# Nanobody variants against the zinc-binding loop region of a homing endonuclease domain-containing protein

A binder at this site has to cover exposed valine and leucine side chains while satisfying the arginines, glutamates and small polar groups around them. Burying the former is generally favorable, whereas burying the latter without a partner is costly. The target is the zinc-binding loop region of a homing endonuclease domain-containing protein from Rhodobacterales, and the binder is a 119-residue nanobody (VHH). All structures and outcomes here come from evaluating computer models of the complex, and none is measured.

Target sequence: MSCSDFVYHDDSEEWSLNVINNHYEEARSRVSSLLERSVEDENGCRLLATQKRPKTRFRGRQVASARLVYCVVNRAVLTERTVIRHRCHNERCVNPSHLVEGSAADNKRDDWDFWANGVDYNLL

Starting nanobody: EVQLVESGGGVVQPGRSLRLSCAASGFNFPFETMSWVRQAPGKGLEWIGDIWEPPFINYNPSLKSLVTISRDDSTNTLYLQMNSLRAEDTAIYYCAKKNHKNGQRFYLWGKGTLVTVSS

The predicted pose of the binder on its target:
Amino acid sequence: MSCSDFVYHDDSEEWSLNVINNHYEEARSRVSSLLERSVEDENGCRLLATQKRPKTRFRGRQVASARLVYCVVNRAVLTERTVIRHRCHNERCVNPSHLVEGSAADNKRDDWDFWANGVDYNLL
Amino acid sequence: EVQLVESGGGVVQPGRSLRLSCAASGFNFPFETMSWVRQAPGKGLEWIGDIWEPPFINYNPSLKSLVTISRDDSTNTLYLQMNSLRAEDTAIYYCAKKNHKNGQRFYLWGKGTLVTVSS
Repeated sequence: MSCSDFVYHDDSEEWSLNVINNHYEEARSRVSSLLERSVEDENGCRLLATQKRPKTRFRGRQVASARLVYCVVNRAVLTERTVIRHRCHNERCVNPSHLVEGSAADNKRDDWDFWANGVDYNLL
Repeated sequence: EVQLVESGGGVVQPGRSLRLSCAASGFNFPFETMSWVRQAPGKGLEWIGDIWEPPFINYNPSLKSLVTISRDDSTNTLYLQMNSLRAEDTAIYYCAKKNHKNGQRFYLWGKGTLVTVSS
């Protein structure tokens, strides 16, 4: 097994690093615009009007709006294995407080008390 | 070194208002999401709210009518205004910063400031 067989290239990781390191001000402006256009509902969800999973195009890649919002607000480097999940269970929501990193295997940990007090106890 | 120093706590009568401050240093405060969290005696932590760029503030729904979070990016200061205080608002109040390192998220927070609401 040669070294060339172990060259790992994660396009999502590279893209999110580039966003954070080289295009952050543009990304902040885009995220602010997304949040400004969103409508807050009674549960604090911020909803973009027309799509179940809103998408946006940024720096040549089309991504879920929630993924860009999470990346920018948290300065989070996201890999191809990183899934952004909605604690509120509303796939239209882009409120960064309702978004968490996870994987498909982490769905069992979605018993949050968000609806009671909005706390991500995994971060405290 | 990141430092978060809460102040403004003390003893206050029910029905009164109180403003807490959090002085921040050691990071680029204007670009960071800041949070207030409290812990009542013998209870777990309760999230109060987050603020990212004004006007994007998210509150605990049960507290939304009682609190206002604001920030002054020119002085690196986070504020919590609390109104119509009740005995159940007695708690240690912490400001906190979300941090993301090595793929893990966590809060960095100060030692807190005690608010006691009593007649």

Numbering runs sequentially along each chain and follows no antibody scheme. Edited residues always belong to the binder, and each mutant is built on and compared with the running best, initially the starting nanobody.

## Asp50 to Glu and Tyr107 to Phe

Asp50 in CDR2 hydrogen-bonds to target Ser97, and Tyr107 in CDR3 rests against target Leu123 and Leu124. With both replaced, the modelled interface deteriorates. No reliable pose emerges, so the cause could be the longer acid, the missing hydroxyl or both.

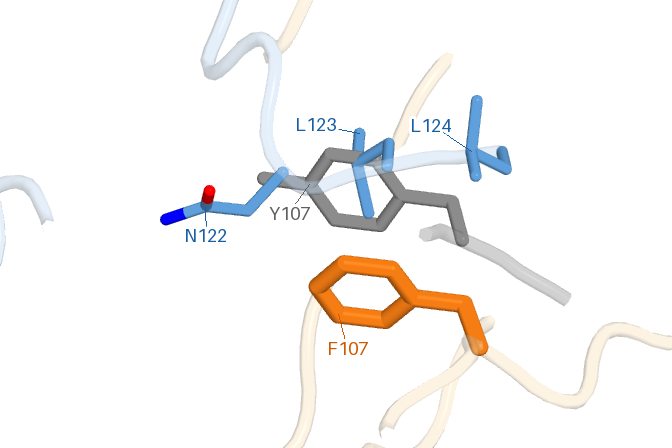
Tyr107 to Phe near target Asn122, Leu123 and Leu124, with the old side chain gray, the new one orange and target residues blue. These views use one predicted model apiece and draw its polar contacts as dashes; only those that persist from model to model count as bonds in the text.

## Trp52 to Val and Phe56 to Tyr

In CDR2, Trp52 covers a hydrophobic patch of target Val31, Leu35 and Val73, while Phe56 lies against target Ser32, Leu35, Glu36 and Arg46. The modelled interface deteriorates, and the binder's placement is uncertain. Valine probably covers too little of the patch, although the added hydroxyl at position 56 may contribute.

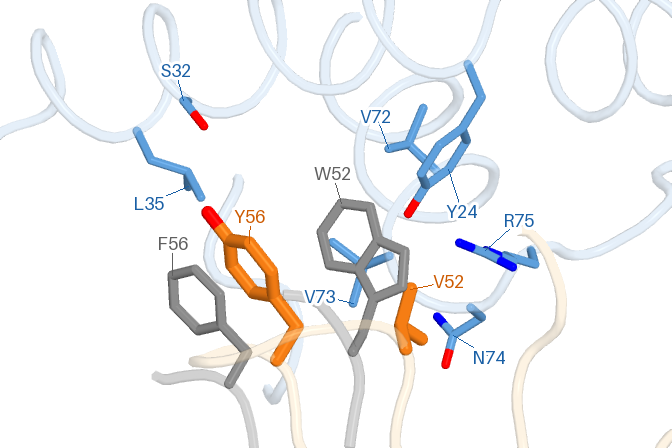
Trp52 to Val and Phe56 to Tyr, with target residues including Ser32, Leu35 and Val73.

## Lys98 to Phe and Phe106 to Trp

Both positions are in CDR3, where Lys98 grazes target Asn74 and Phe106 only just reaches target Leu123. This mutant's modelled interface deteriorates and yields no dependable pose. Such marginal contacts do not explain the loss.

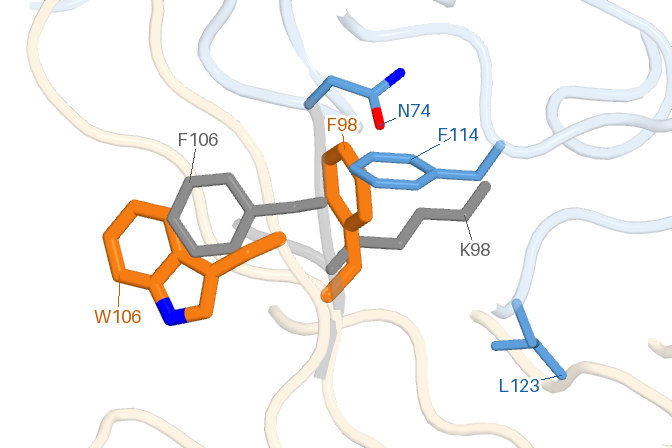
Lys98 to Phe and Phe106 to Trp, with target Asn74, Phe114 and Leu123.

## Glu32 to Phe and Lys101 to Gly

Glu32 in CDR1 forms a salt bridge with target Arg75, and Lys101 in CDR3 has no consistent partner. The modelled interface holds level, and the running best stays. In a shifted pose, Phe32 lies against target Arg75, Gly101 remains free, and binder Trp52 also reaches target Ser32. Contact between ring and arginine may offset the lost salt bridge.

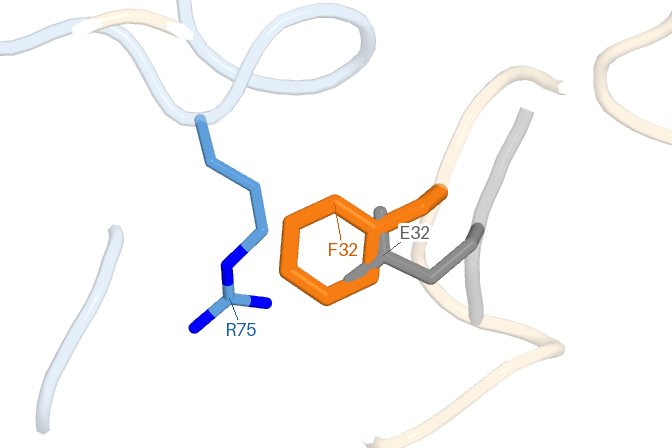
Glu32 to Phe beside target Arg75.

## Trp52 to Arg and Phe106 to Trp

Trp52 sits on the hydrophobic patch, and Phe106 brushes target Leu123. The edits make the modelled interface deteriorate, leaving its geometry unresolved. Placing a charge against nonpolar side chains is a likely cost, though Trp106 could share the blame.

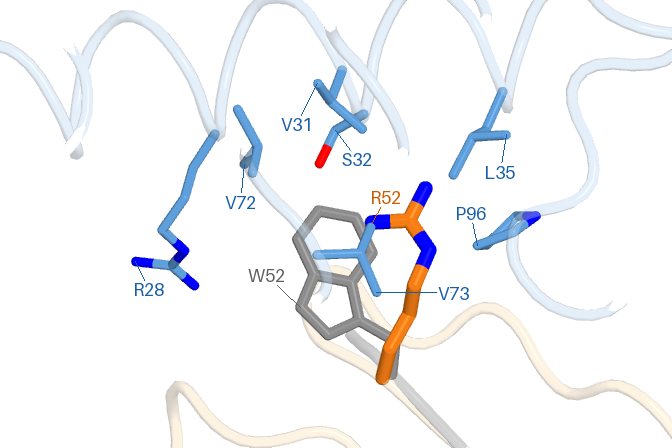
Trp52 to Arg laid onto the earlier design's pose, with target residues including Arg28, Val31, Leu35 and Val73.

## Phe56 to Glu and Tyr107 to Ala

Phe56 contacts target Leu35, Glu36 and their neighbors, while Tyr107 covers the target's two terminal leucines. Without these rings the modelled interface deteriorates, and no clear pose forms. Lost nonpolar contact is a plausible reason, and Glu56 may also repel target Glu36.

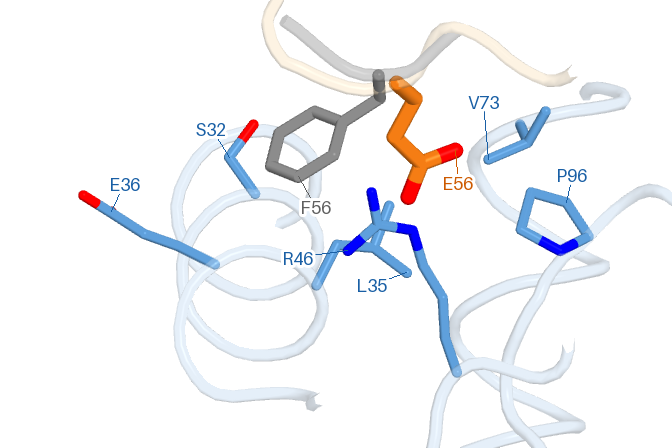
Phe56 to Glu laid onto the earlier design's pose, with target residues including Leu35, Glu36 and Arg46.

## Phe56 to Trp and Arg105 to Tyr

Phe56 meets target Ser32, Leu35, Glu36 and Arg46, and Arg105 in CDR3 hydrogen-bonds to target Tyr70 and touches target Val100. The modelled interface improves, making this mutant the running best. Trp56 lies against target Leu35, Glu36 and Arg46, and Tyr105 against target Glu101. The broader indole may better cover the leucine and the carbon chains of the charged residues, but either edit could supply the gain.

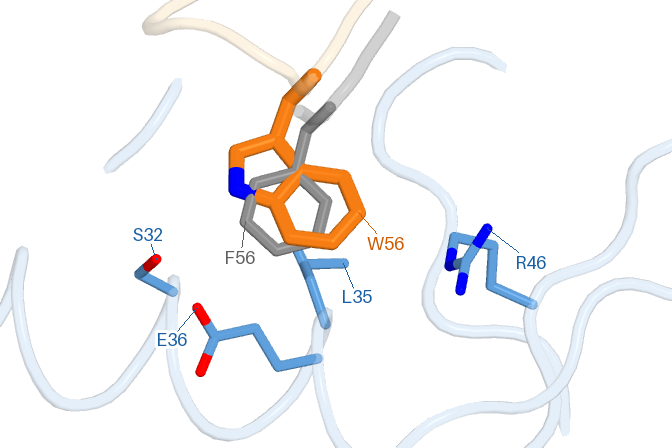
Phe56 to Trp, with target Ser32, Leu35, Glu36 and Arg46.

## Phe31 to Val and Ile57 to Ala

Phe31 in CDR1 leans on Tyr24 and Arg28 of a target helix, whereas Ile57 in CDR2 makes no lasting contact. Here the modelled interface improves, and both edits are carried forward. Binder Val31 touches target Arg75 and forms a backbone hydrogen bond to it, while Ala57 stays out of contact. Binder Thr33 loses a hydrogen bond to the backbone of target Val73, and binder His100 leaves target Ala76. A smaller residue may let CDR1 settle against Arg75, although an indirect effect of Ala57 is possible.

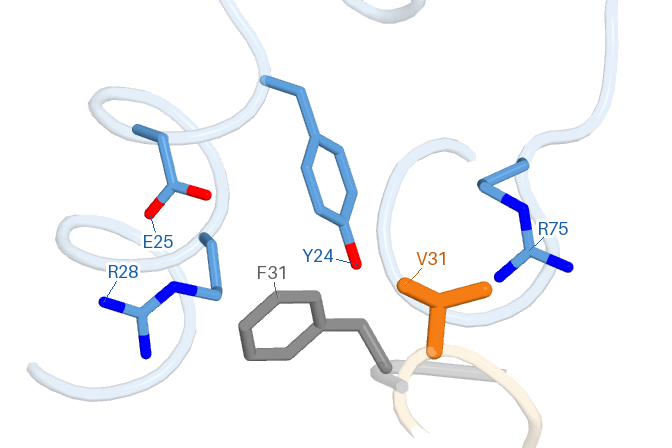
Phe31 to Val, with target Tyr24, Glu25, Arg28 and Arg75.

## Asp50 to Ser and Gly103 to Tyr

Asp50 hydrogen-bonds to target Ser97, and Gly103 in CDR3 has no regular partner. The modelled interface deteriorates. The pose moves, Tyr103 reaches target Val77, and the binder's Thr33 and His100 contacts return. However, Ser50 has no stable contact, binder Trp56 loses a hydrogen bond to target Ser32, and binder Tyr107 leaves target Leu123. Together with the Glu50 mutant, this suggests that aspartate's particular reach suits Ser97.

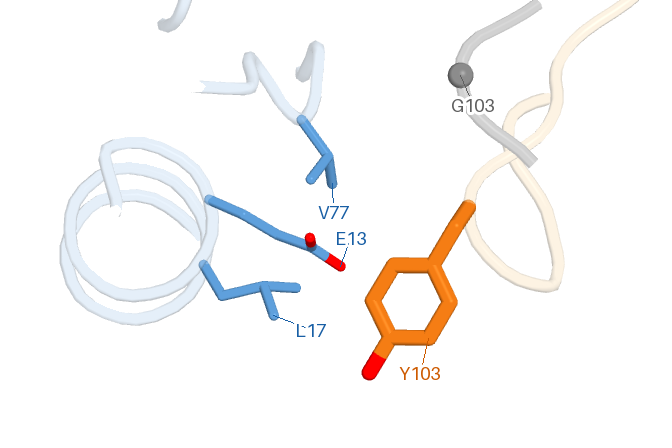
Gly103 to Tyr near target Glu13, Leu17 and Val77, with the old binder laid onto the new pose.

## Val31 to Asp and Asn58 to Tyr

Binder Val31 engages target Arg75, and Asn58 in CDR2 hydrogen-bonds to target Asn95 and Ser97. The modelled interface is about as good as before, so neither edit is kept. In a shifted pose, Asp31 retains the backbone bond and gains a salt bridge to Arg75, while binder Glu32 loses its own. Tyr58 trades hydrogen bonds for packing against target Arg46, Asn95, Pro96 and Ser97, and binder Thr33 and His100 gain contacts. These exchanges appear to cancel.

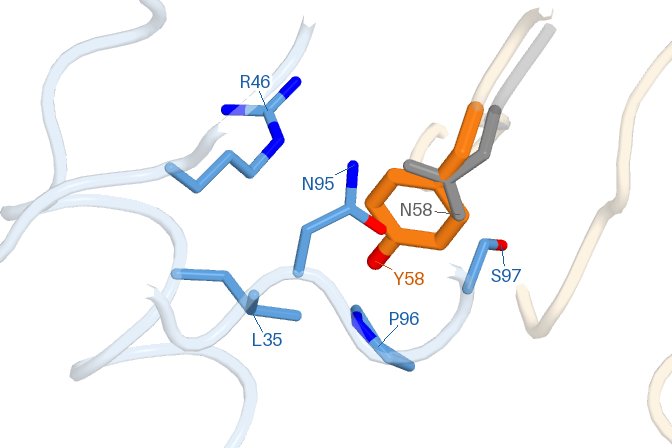
Asn58 to Tyr, with target Leu35, Arg46, Asn95, Pro96 and Ser97.

## Trp52 to Leu and Asn58 to Tyr

Trp52 spans target Arg28 and the hydrophobic patch, and Asn58 bonds to target Asn95 and Ser97. With this pairing the modelled interface deteriorates. Leu52 touches only target Val73 and Pro96, and Tyr58 meets target Arg46, Asn95 and Pro96. As the pose shifts, binder Pro54 and Trp56 find new contacts, but losses include the binder's Glu32 salt bridge. Since Tyr58 is tolerated alongside Asp31, poorer coverage by Leu52 is the likelier cause.

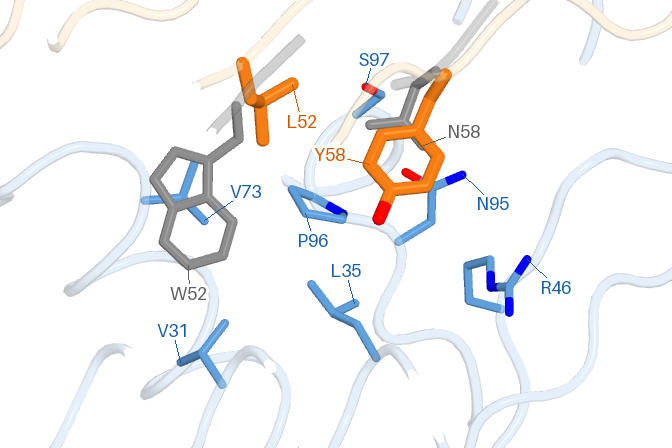
Trp52 to Leu and Asn58 to Tyr, with target residues including Val31, Leu35, Val73 and Pro96.

## Trp52 to Tyr and Tyr105 to Trp

Trp52 occupies the hydrophobic patch, while Tyr105 hydrogen-bonds to target Tyr70 and lies against it and target Glu101. The modelled interface deteriorates sharply, with no trustworthy pose. A smaller, more polar ring may be a poor substitute at position 52, and Trp105 may crowd its surroundings.

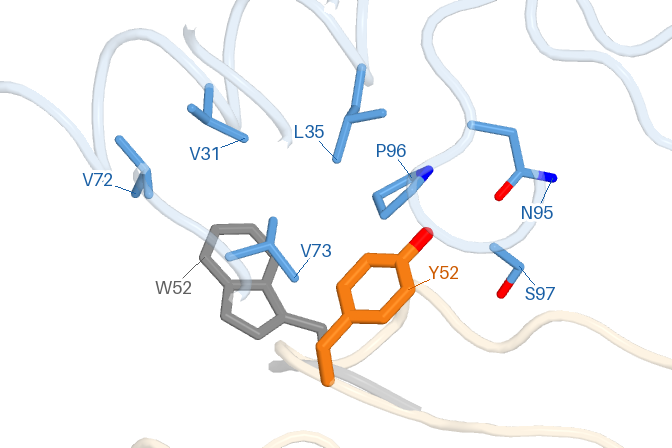
Trp52 to Tyr, with target residues including Val31, Leu35 and Val73.

## Val31 to Tyr and Lys98 to Leu

Binder Val31 makes its backbone bond to target Arg75, and Lys98 skims target Asn74. A large deterioration of the modelled interface follows. Tyr31 contacts target Tyr24, Glu25 and Arg28, hydrogen-bonding to the first two, and Leu98 rests on Asn74. Like Phe31, the tyrosine faces the helix, which may cost more at Arg75 than it returns, though Leu98 cannot be cleared.

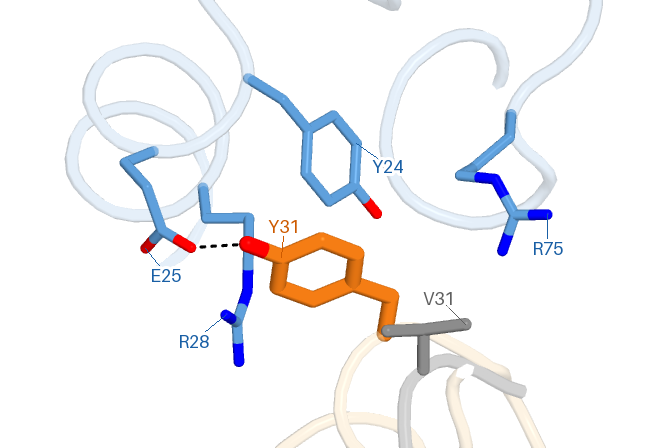
Val31 to Tyr, with target Tyr24, Glu25, Arg28 and Arg75.

## Val31 to Thr and Asn58 to Val

Binder Val31 sits against target Arg75, and Asn58 pairs with target Asn95 and Ser97. The modelled interface deteriorates severely, and the binder cannot be placed with confidence. Valine at position 58 offers neither asparagine's hydrogen bonds nor tyrosine's broad surface, which may explain the loss, but the part played by Thr31 is unknown.

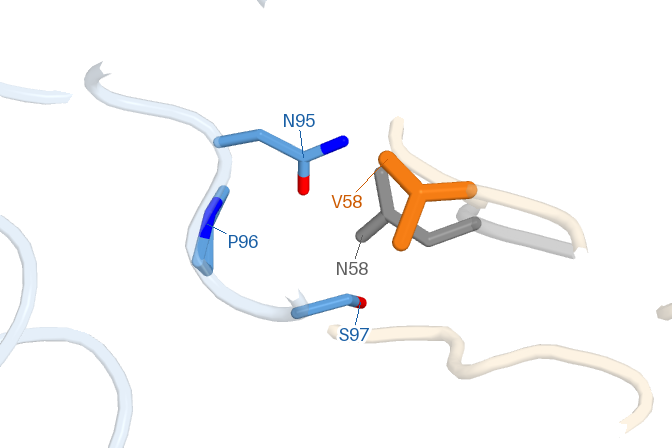
Asn58 to Val, with target Asn95, Pro96 and Ser97.

## Asn58 to Thr and Lys98 to His

Asn58 bonds to the target loop at Asn95 and Ser97, while Lys98 hardly reaches target Asn74. The modelled interface improves, and this mutant becomes the running best. Thr58 keeps the bond to Asn95 and the packing against Ser97, whereas His98 has no persistent contact. Binder His100 gains target Asn74 and Ala76, while binder Trp47 and Tyr105 leave target Ser97 and Glu101, respectively. Threonine's hydroxyl and methyl may suit the loop, or His98 may help position CDR3.

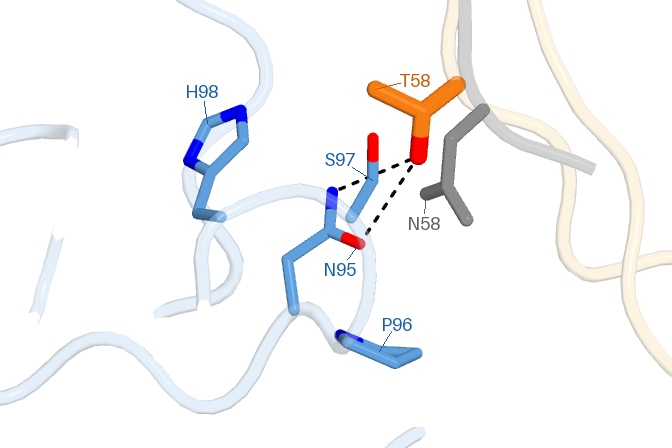
Asn58 to Thr, with target Asn95, Pro96, Ser97 and His98.

## Val31 to Leu and Tyr105 to Phe

Binder Val31 holds the backbone bond to target Arg75, and Tyr105 now rests on target Asn122. The modelled interface shows little net change, and the running best stands. Leu31 preserves the bond and touches target Tyr24 and Arg75, while Phe105 only brushes target Asn74. The hydroxyl at position 105 seems dispensable here, unless Leu31 compensates for it.

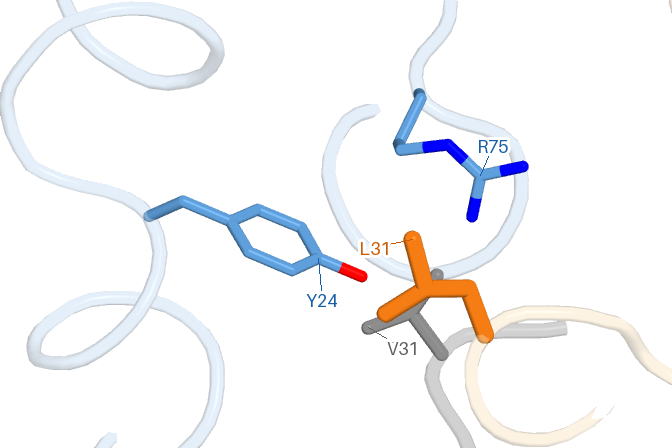
Val31 to Leu, with target Tyr24 and Arg75.

## Trp56 to Phe and Tyr105 to Pro

Trp56 covers target Leu35, Glu36 and Arg46, and Tyr105 contacts target Asn122. In this mutant the modelled interface deteriorates. In a shifted pose, Phe56 keeps those partners and adds target Ser32, but Pro105 merely grazes target Leu123. Binder Pro30 and Thr58 gain hydrogen bonds, and binder His100 leaves target Ala76. The smaller ring may bury less surface, and proline may constrain CDR3.

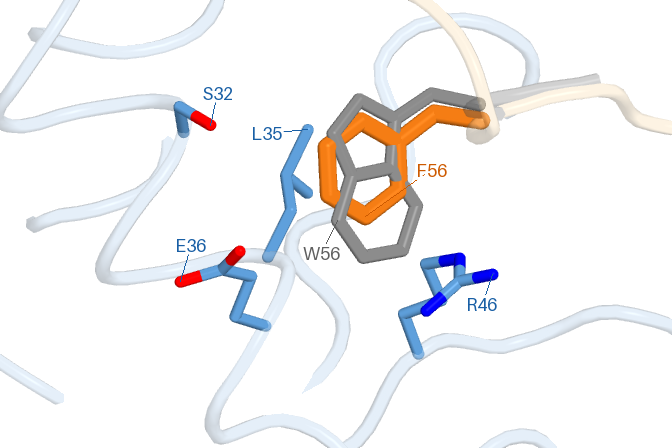
Trp56 to Phe, with target Ser32, Leu35, Glu36 and Arg46.

## Val31 to Glu and Tyr105 to His

Binder Val31 has its backbone bond to target Arg75, and Tyr105 lies on target Asn122. The modelled interface deteriorates markedly. Glu31 forms a salt bridge with Arg75 but lacks the backbone bond, and His105 makes only glancing contact with target Tyr70 and Asn74. Binder Thr58 adds packing against target Asn95, while binder His100 leaves target Asn74. The new charge pair apparently cannot make up for the lost bond and the looser CDR3 contacts.

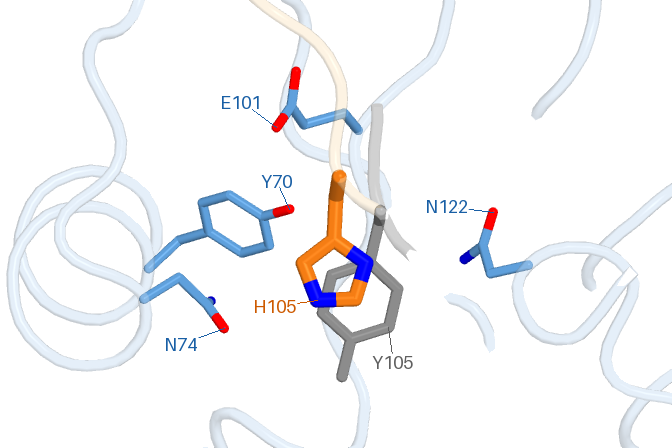
Tyr105 to His, with target Tyr70, Asn74, Glu101 and Asn122.

## The overall best design and what the target favors

The mutant that adds Thr58 and His98 ranks highest in the series, with a confidently predicted interface far better than the starting one. It carries Phe31 to Val, Phe56 to Trp, Ile57 to Ala, Asn58 to Thr, Lys98 to His and Arg105 to Tyr.

Final nanobody: EVQLVESGGGVVQPGRSLRLSCAASGFNFPVETMSWVRQAPGKGLEWIGDIWEPPWATYNPSLKSLVTISRDDSTNTLYLQMNSLRAEDTAIYYCAKHNHKNGQYFYLWGKGTLVTVSS

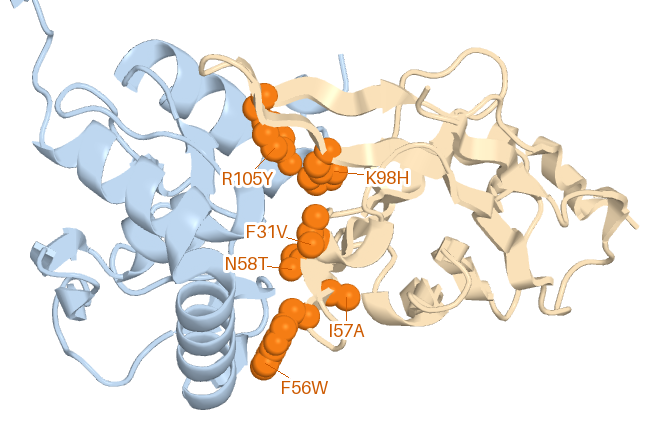
The final complex, with the target pale blue, the binder pale orange and side chains that differ from the start as orange spheres.

The predictions favor large aromatic side chains in CDR2, with Trp52 on target Val31, Leu35 and Val73, and Trp56 across target Leu35, Glu36 and Arg46. Around them, binder Glu32, Glu53 and Lys64 pair with target Arg75, Arg28 and Glu40, respectively. Short polar residues suit the nearby target loop, where binder Asp50 bonds to Ser97 and binder Thr58 to Asn95. Binder position 31 does best when it keeps the backbone bond to Arg75, as valine, leucine and aspartate do. Binder His100 hydrogen-bonds to target Tyr70 and Glu101. Nonpolar surfaces cover the target's C-terminal region, with binder Val37, Tyr107 and Trp109 on Leu123 and binder Trp47 on Phe114, and position 105 accepts tyrosine or phenylalanine.

Because the edits come in pairs, individual preferences remain inferences. On the binder, the predictions disfavor replacing Trp52, Asp50 or Tyr107, placing an aromatic ring or glutamate at position 31, and using an acid at 56, valine at 58, phenylalanine or leucine at 98, or proline, histidine or tryptophan at 105.